Target, a GGDEF domain-containing protein from Parageobacillus: MRPPPIKKAYESLRSGLERFHELSCIAMLDLDHFKKVNERFGHLAGDIVLQEFARFLCRKTRTGDTVVRFGGEEFIVLLTKTAARDALRVIERLRNDLSAHLIQTDGQQISCTFSGGIVEINDPSKPLEY

Starting design, an 80-residue minibinder: DEEEEKLLQKILPRLAELLVEAVKKGDKDLAMAIMRDIIILVIFGHPPKNPTIEYTDKKGTKLTIKIKDGDIEVEYEPPR

Computed backbone of the complex, before any changes:
């Protein structure tokens, strides 16, 4: 993940709030027990798990939403036009769908879960620059 | 700008009271390292004024924090 792109994506969310009164959310998702995946199945399998989780998040979000990998096993999802209640529904749907999904590696099937937090973006802190 | 940075020192009511005591001591890697310093103080120091913060996990834990004017309201559902 490169910090400048996520900052621009966040600025776009703030613009939507200020101009159109659209609520948005930021979610942080962290894969449970990822170190154990690497320990048990090897580094290559861990990389595949990360790639598949990223693809999974992109498939389950909308055009206009943003998914970025923020750290080793941390992901940020920017959910446009989405209030906190609806963002929770998205996150729980992701959780349920992921529980039914086995990530295919070369010769192995790996399941994973995540923990998550959400911030609703509902007030501007500054006017937009023009 | 500089004044906003001073406000950041009084940050998101004390990182939503240390993400309600690391989600009432289920800890979860200190509640995802206080939800990664509440998403790096709302993406590099521009937090909303009155946000809602939510936390959930696979055990059915749910935490909702509503911040208004420096105060917090908390709803907590323990794990199932």
């Amino acid at each position: 993940m490169r910090p400048p792109p996520i900052k621009k994506a966040y600025e776009s969310l703030r613009s939507g709030l200020e101009r159109f009164h659209e609520l948005s959310c930021i979610a942080m998702l962290d894969l449970d027990h990822f170190k154990k995946v690497n320990e048990r199945f090897g580094h290559l399998a861990g990389d595949i798990v990360l790639q598949e989780f990223a693809r999974f998040l992109c498939r389950k979000t909308r055009t206009g939403d943003t998914v970025v990998r923020f750290g080793g096993e941390e992901f940020i999802v920017l959910l446009t036009k989405t209030a906190a209640r609806d963002a929770l529904r998205v996150i729980e749907r992701l959780r349920n769908d992921l529980s039914a999904h086995l990530i295919q590696t070369d010769g192995q099937q790996i399941s994973c879960t995540f923990s998550g937090g959400i911030v609703e973006i509902n007030d501007p802190s500054k006017p937009l620059e023009y | 700008d500089e004044e906003e940075e001073k406000l950041l020192q009084k940050i998101l009511p004390r990182l939503a009271e240390l993400l309600v005591e690391a989600v009432k001591k289920g800890d979860k890697d200190l509640a995802m390292a206080i939800m990664r310093d509440i998403i790096i103080l709302v993406i590099f120091g521009h937090p909303p004024k009155n946000p809602t913060i939510e936390y959930t996990d696979k055990k059915g834990t749910k935490l909702t924090i509503k911040i208004k004017d420096g105060d917090i309201e908390v709803e907590y559902e323990p794990p199932r």

The site centers on the target's Phe114–Ile121 strand, which pairs with the binder's first strand through backbone hydrogen bonds. On one side lie the target's Leu88, Ile91 and Arg95, in a helix. On the other, the binder's Met32–Phe44 stretch covers a largely nonpolar surface that includes the target's Ile6, Tyr10, Ile26, Met28 and Phe70. All structures, and every gain, loss or preservation of binding, come from computation rather than measurement. Each variant is compared with the parent sequence, meaning the best design up to that point.

The first variant has tyrosine in place of the binder's Thr56, a strand residue that hydrogen-bonds to the target's Glu92 and Arg95 and pairs with the backbone of Gly116. Predicted affinity is lower, and threonine stays. The tyrosine keeps the backbone bond and rests against the target's Leu88, Ile91 and Arg95, but this packing apparently does not repay the lost polar bonds.

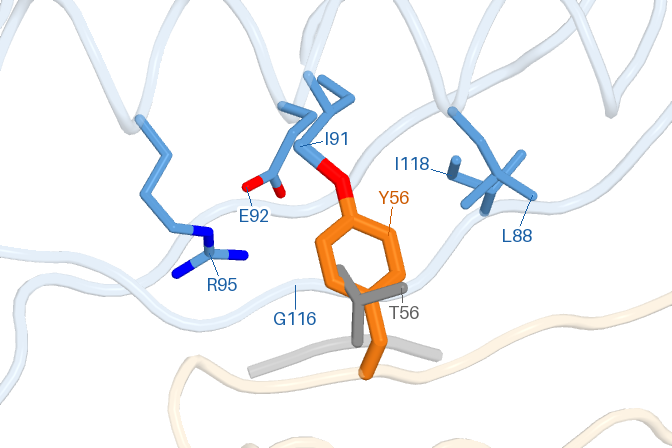
Tyrosine (orange) in place of Thr56 (gray), with target residues in blue, including Leu88, Ile91, Glu92 and Arg95. Only one of the repeated predictions is pictured each time, with dashes for its possible hydrogen bonds; some don't hold up in repeat predictions, and the text doesn't count them.

Leucine is next put in place of the binder's Met32, which lies against the target's Met28, Ser115 and Gly116. Predicted affinity is essentially unchanged, so the parent sequence stands. Leucine trades Gly116 for the target's Asp30, while the binder's Tyr55 settles against Gly116. Either nonpolar side chain seems able to cover this patch.

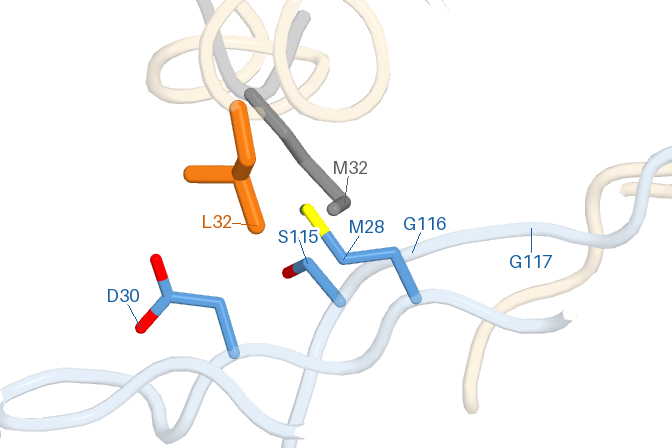
Leucine in place of Met32, with the target's Met28, Asp30, Ser115 and Gly116.

Another variant carries glycine in place of Lys49, a binder loop residue that only grazes the target's Asp123. Its predicted affinity is far lower, and it is dropped. No reliable bound arrangement emerges. So slight a contact does not explain the loss, but glycine may loosen the loop that leads into the pairing strand.

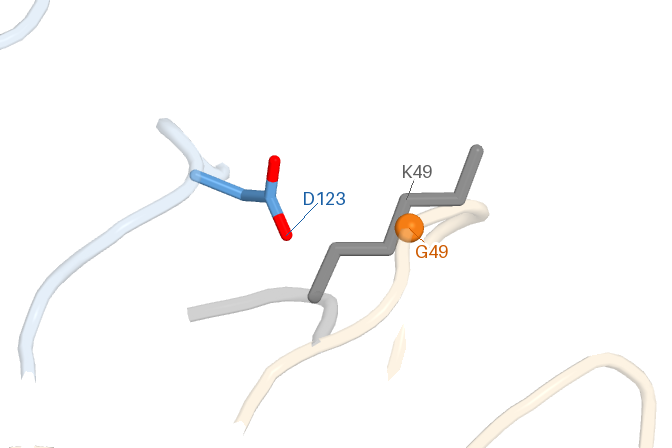
Glycine in place of Lys49, overlaid on the parent complex, with the target's Asp123.

With aspartate in place of the binder's Lys58, which rests on the target's Thr113, predicted affinity is much lower, and lysine is retained. The variant cannot be placed on the target with any certainty. The substitution shortens the side chain and reverses its charge near the target's Asp32, so repulsion is a plausible cause.

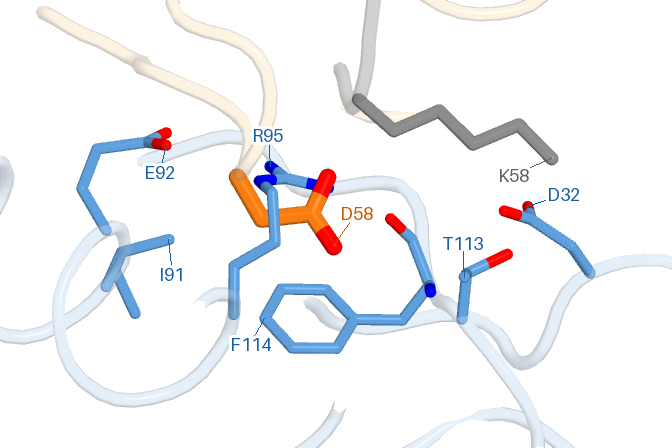
Aspartate in place of Lys58, overlaid on the parent complex, with target residues including Asp32, Thr113 and Phe114.

The binder's Thr52 pairs through its backbone with the target's Glu120. Asparagine in its place gives a far lower predicted affinity and is not kept. The binding mode becomes uncertain, even though asparagine has the same backbone groups. Threonine's β-branched side chain favors an extended strand more than asparagine's does, which may be what keeps those groups aligned.

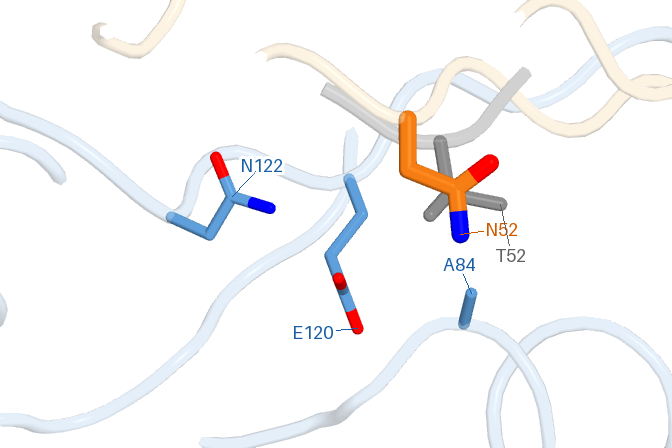
Asparagine in place of Thr52, overlaid on the parent complex, with the target's Ala84, Glu120 and Asn122.

Leucine is then tried in place of the binder's Met35, which lies over the target's Gly117. Predicted affinity is much lower, and methionine remains. No dependable model of the complex results. Glycine leaves the target's backbone exposed here, and a slender, flexible methionine may lie against it in a way that branched leucine cannot.

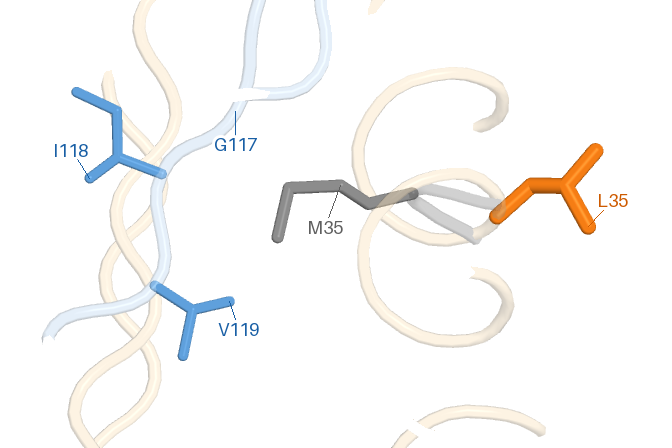
Leucine in place of Met35, overlaid on the parent complex, with the target's Gly117, Ile118 and Val119.

Lysine in place of the binder's Glu4 alters a position with no persistent contact with the target. Predicted affinity is about level, and the substitution is not adopted. The lysine also stays clear of the target, which probably explains why the charge reversal is tolerated. Elsewhere, the binder's Lys58 gains a hydrogen bond to the target's His33, without evident benefit.

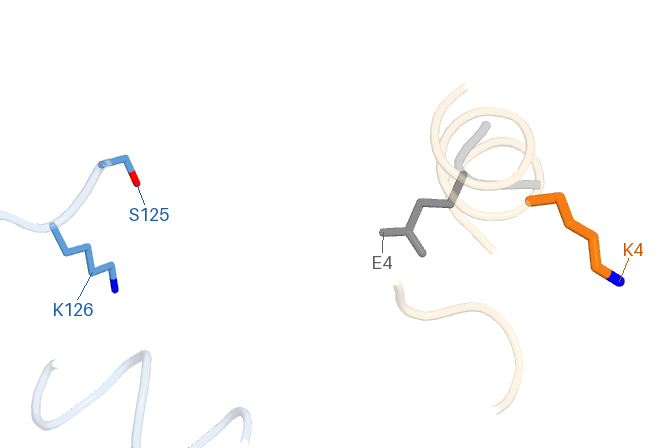
Lysine in place of Glu4, with the target's Ser125 and Lys126.

The binder's Asn50 hydrogen-bonds to the target's Asp123, and the next variant has aspartate in its place. The affinity predicted for it is far lower, so asparagine stays. Its position on the target is unresolved. Aspartate is similar in shape but lacks the amide hydrogen donor, and it would probably set one negative charge against another.

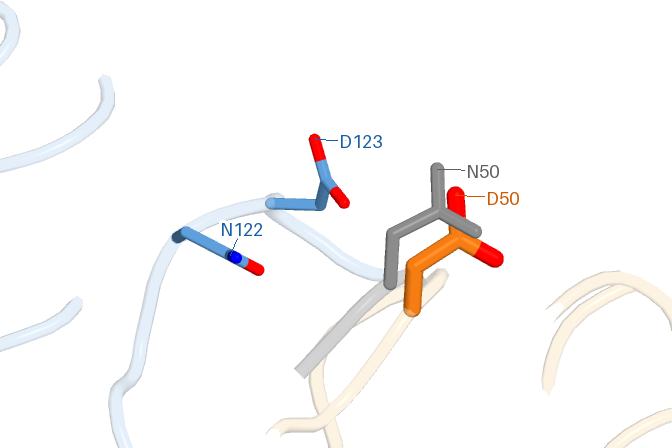
Aspartate in place of Asn50, overlaid on the parent complex, with the target's Asn122 and Asp123.

Glutamine is tested in place of Tyr55, a binder strand residue that brushes the target's Ser115, Gly116 and Gly117. Predicted affinity is again much lower, and the variant is set aside. It has no well-defined bound structure. The light contacts do not account for this; the aromatic ring may instead support the binder's own fold behind the pairing strand.

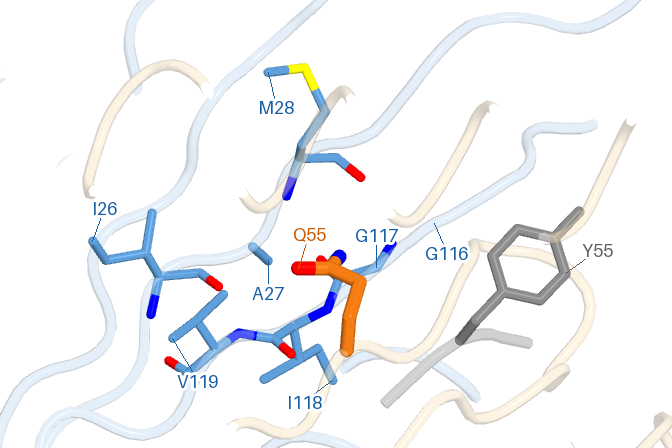
Glutamine in place of Tyr55, overlaid on the parent complex, with target residues including Met28, Gly116 and Gly117.

Phenylalanine is now put in place of the binder's Thr56, the hydrogen-bonding partner of the target's Glu92 and Arg95. Predicted affinity is higher, and this variant becomes the parent sequence. The ring keeps the backbone bond to Gly116 and nestles among the target's Leu29, Ile91, Arg95 and Phe114–Ile118. The binder's Lys58 also shifts from Thr113 toward the target's Asp32 and His33, hydrogen-bonding to the latter. Filling this largely nonpolar pocket seems to outweigh threonine's polar bonds. Tyrosine did not reach Leu29 or Phe114, perhaps because its hydroxyl is too bulky or too polar to bury there.

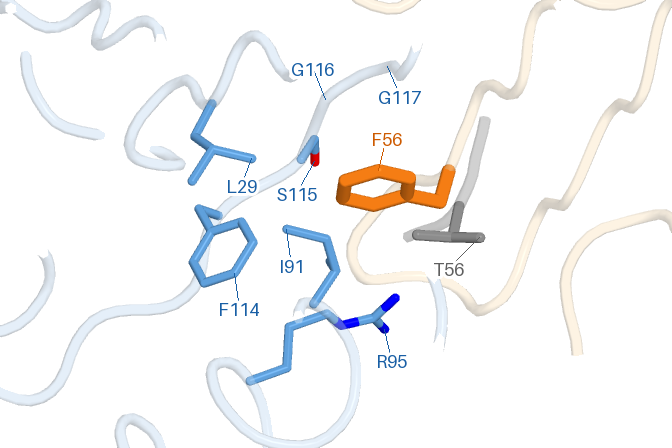
Phenylalanine in place of Thr56, with target residues including Leu29, Ile91, Arg95 and Phe114.

On this background, glutamate goes in place of the binder's Phe44, which leans on the target's Ile6 and Lys7. There is little change in predicted affinity, and phenylalanine is kept. Glutamate makes only glancing contact with Lys7 and forms no salt bridge, suggesting that the ring's packing here contributes little.

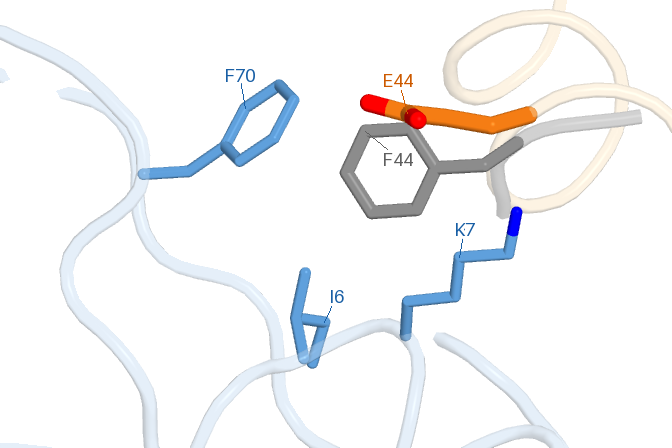
Glutamate in place of Phe44, with the target's Ile6, Lys7 and Phe70.

The following variant has leucine in place of the binder's Phe56, the ring seated among the target's Leu29, Ile91 and Phe114. Its predicted affinity is lower, so Phe56 stays. Leucine keeps the strand pairing but sits against the target's Leu88, Glu92 and Arg95. The binder's Lys58 returns to Thr113 and loses a backbone hydrogen bond to the target's Ser115. Nonpolar character alone appears insufficient, as the pocket seems to need a flat ring's reach.

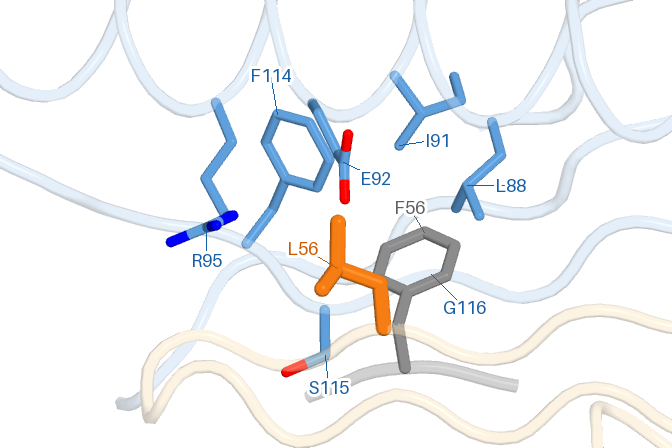
Leucine in place of Phe56, with target residues including Leu88, Ile91, Glu92, Arg95 and Phe114.

The binder's Glu54 lies against the target's Leu88 and Ile118 and pairs with the backbone of Ile118. With isoleucine in its place, predicted affinity is higher, and the substitution joins Phe56 in the parent sequence. Isoleucine retains the backbone bond and the Leu88 contact, and the binder's Lys28 gains a hydrogen bond to the target's Ser115. Packing is no more extensive at position 54, so the gain may come from removing a charge beside nonpolar residues and from isoleucine's preference for strands.

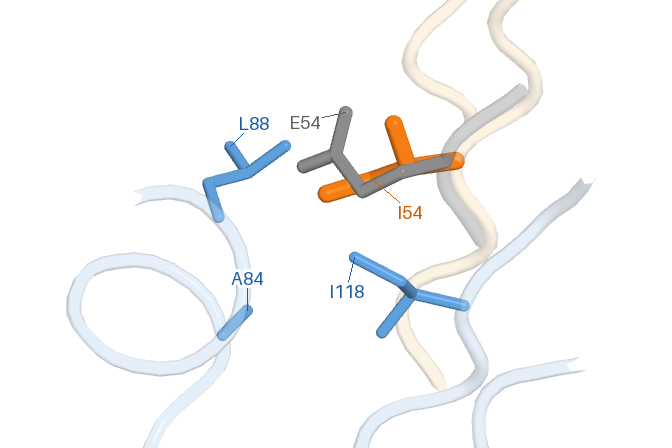
Isoleucine in place of Glu54, with the target's Ala84, Leu88 and Ile118.

Glutamate in place of the binder's Phe44, still touching the target's Ile6 and Lys7, is tested in the new parent sequence. Predicted affinity is comparable, and the substitution is left out. Glutamate again only skims Lys7. The binder's Lys62 takes over the contact with the target's Leu88 from Ile54, and Asn50 gains a backbone hydrogen bond to the target's Asn122. Position 44 thus looks permissive in both backgrounds.

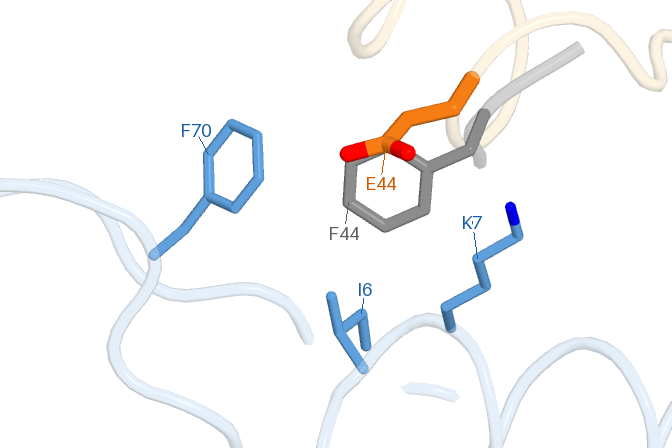
Glutamate in place of Phe44 in the Ile54 background, with the target's Ile6, Lys7 and Phe70.

The binder's Lys58 now touches the target's Asp32 and Thr113, hydrogen-bonds to His33, and makes a backbone hydrogen bond with Ser115. Methionine in its place gives lower predicted affinity, and lysine is retained. Methionine scarcely reaches Ser115, and the binder shifts. Its Lys28 swaps the Ser115 hydrogen bond for simple packing, while Val42 and Ile43 lose the target's Tyr10 and Ile6, respectively. Together with the aspartate result, this suggests that the positively charged amino group anchors this end of the interface.

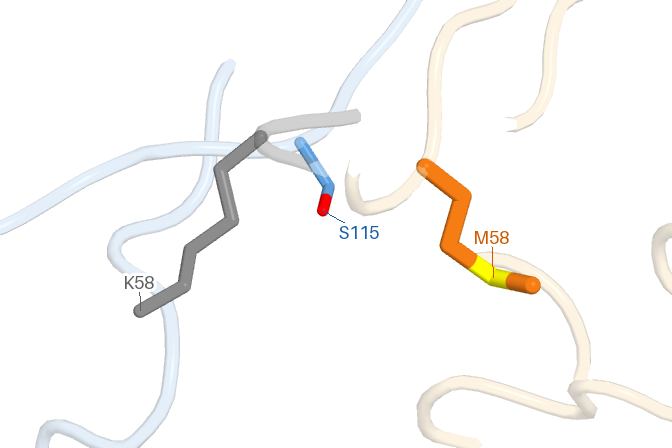
Methionine in place of Lys58, with the parent binder overlaid on the variant's pose and the target's Ser115 drawn.

Aspartate is placed at the binder's His46, whose backbone hydrogen-bonds to the target's Tyr10 and Arg14. Predicted affinity holds steady, leaving the parent sequence as it is. Aspartate keeps those bonds, packs against Tyr10 and forms a salt bridge with Arg14, while the binder's Ile43 regains contact with the target's Lys7. The ion pair may add little because water competes for both charges.

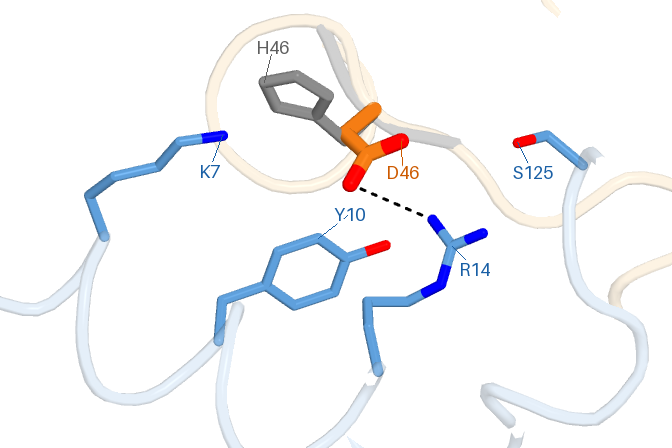
Aspartate in place of His46, with the target's Lys7, Tyr10 and Arg14.

Leucine in place of the binder's Lys49, marginally in contact with the target's Asp123, leaves predicted affinity much the same and is not carried forward. The leucine makes no lasting contact with the target. Since the charge appears dispensable, the earlier loss with glycine more likely reflects backbone flexibility.

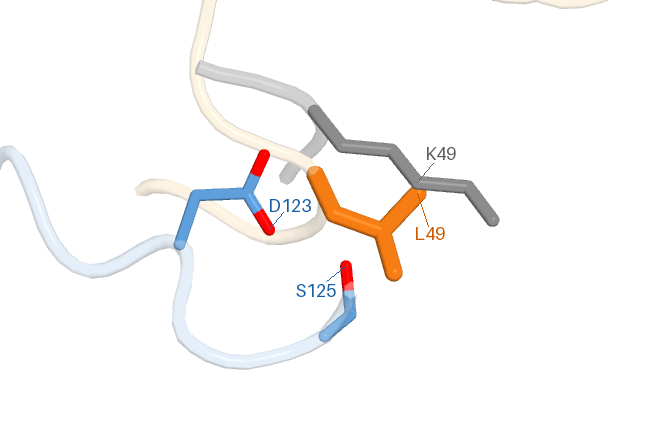
Leucine in place of Lys49, with the target's Asp123 and Ser125.

Leucine is tried again in place of the binder's Met32, which now contacts the target's Met28, Asp30, Ser115 and Gly116. Predicted affinity is similar, and methionine stays. Leucine gives up Gly116 but keeps the other contacts, so it again seems an adequate nonpolar cover.

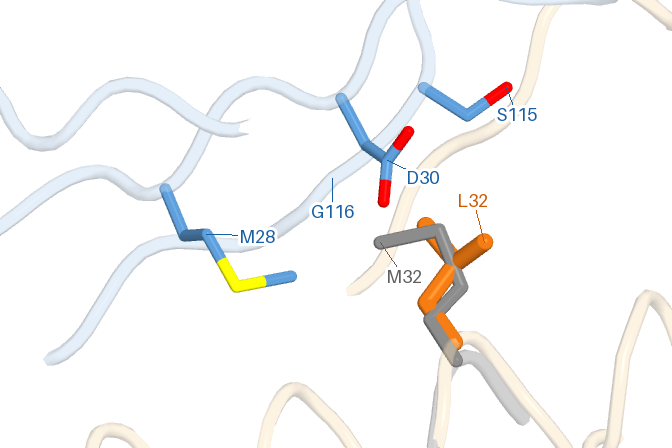
Leucine in place of Met32 in the Ile54 and Phe56 background, with the target's Met28, Asp30, Ser115 and Gly116.

The best design overall has isoleucine in place of Glu54 and phenylalanine in place of Thr56. Its predicted affinity is far higher than that of the starting design, and its interface is modelled with confidence.

Final design: DEEEEKLLQKILPRLAELLVEAVKKGDKDLAMAIMRDIIILVIFGHPPKNPTIIYFDKKGTKLTIKIKDGDIEVEYEPPR

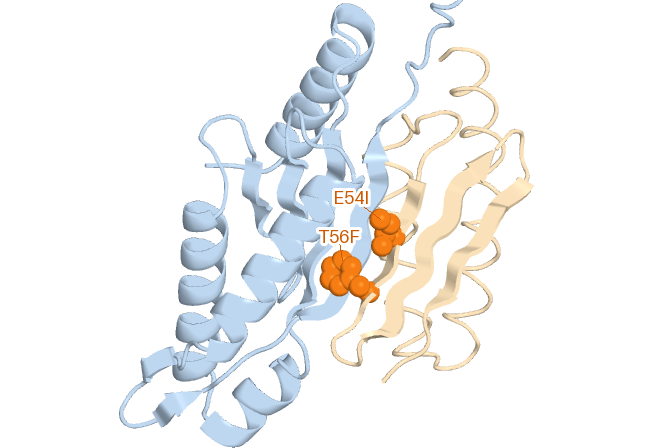
The whole final complex, with the target in pale blue, the binder in pale orange, and the side chains that differ from the start as orange spheres.

The predictions favor a binder whose residues 52, 54 and 56 pair with the backbone of the target's Glu120, Ile118 and Gly116. They favor β-branched side chains at 52 and 54, with the latter nonpolar beside the target's Leu88, and phenylalanine at 56 to reach the target's Leu29, Ile91 and Phe114. The binder's Lys58 suits the target's Asp32 and His33, Met35 suits the flat surface at Gly117, and Asn50 and Tyr55 are best preserved. The binder's Ile39, Ile40, Val42 and Ile43 supply nonpolar packing, and Arg36 forms a salt bridge with the target's Glu74, although none of these was varied.

Binder positions 4, 32, 44 and 46 tolerate the substitutions tried, and 49 accepts leucine. The predictions argue against glycine at 49, aspartate at 50, asparagine at 52, leucine at 35, glutamine at 55, tyrosine or leucine at 56, and aspartate or methionine at 58.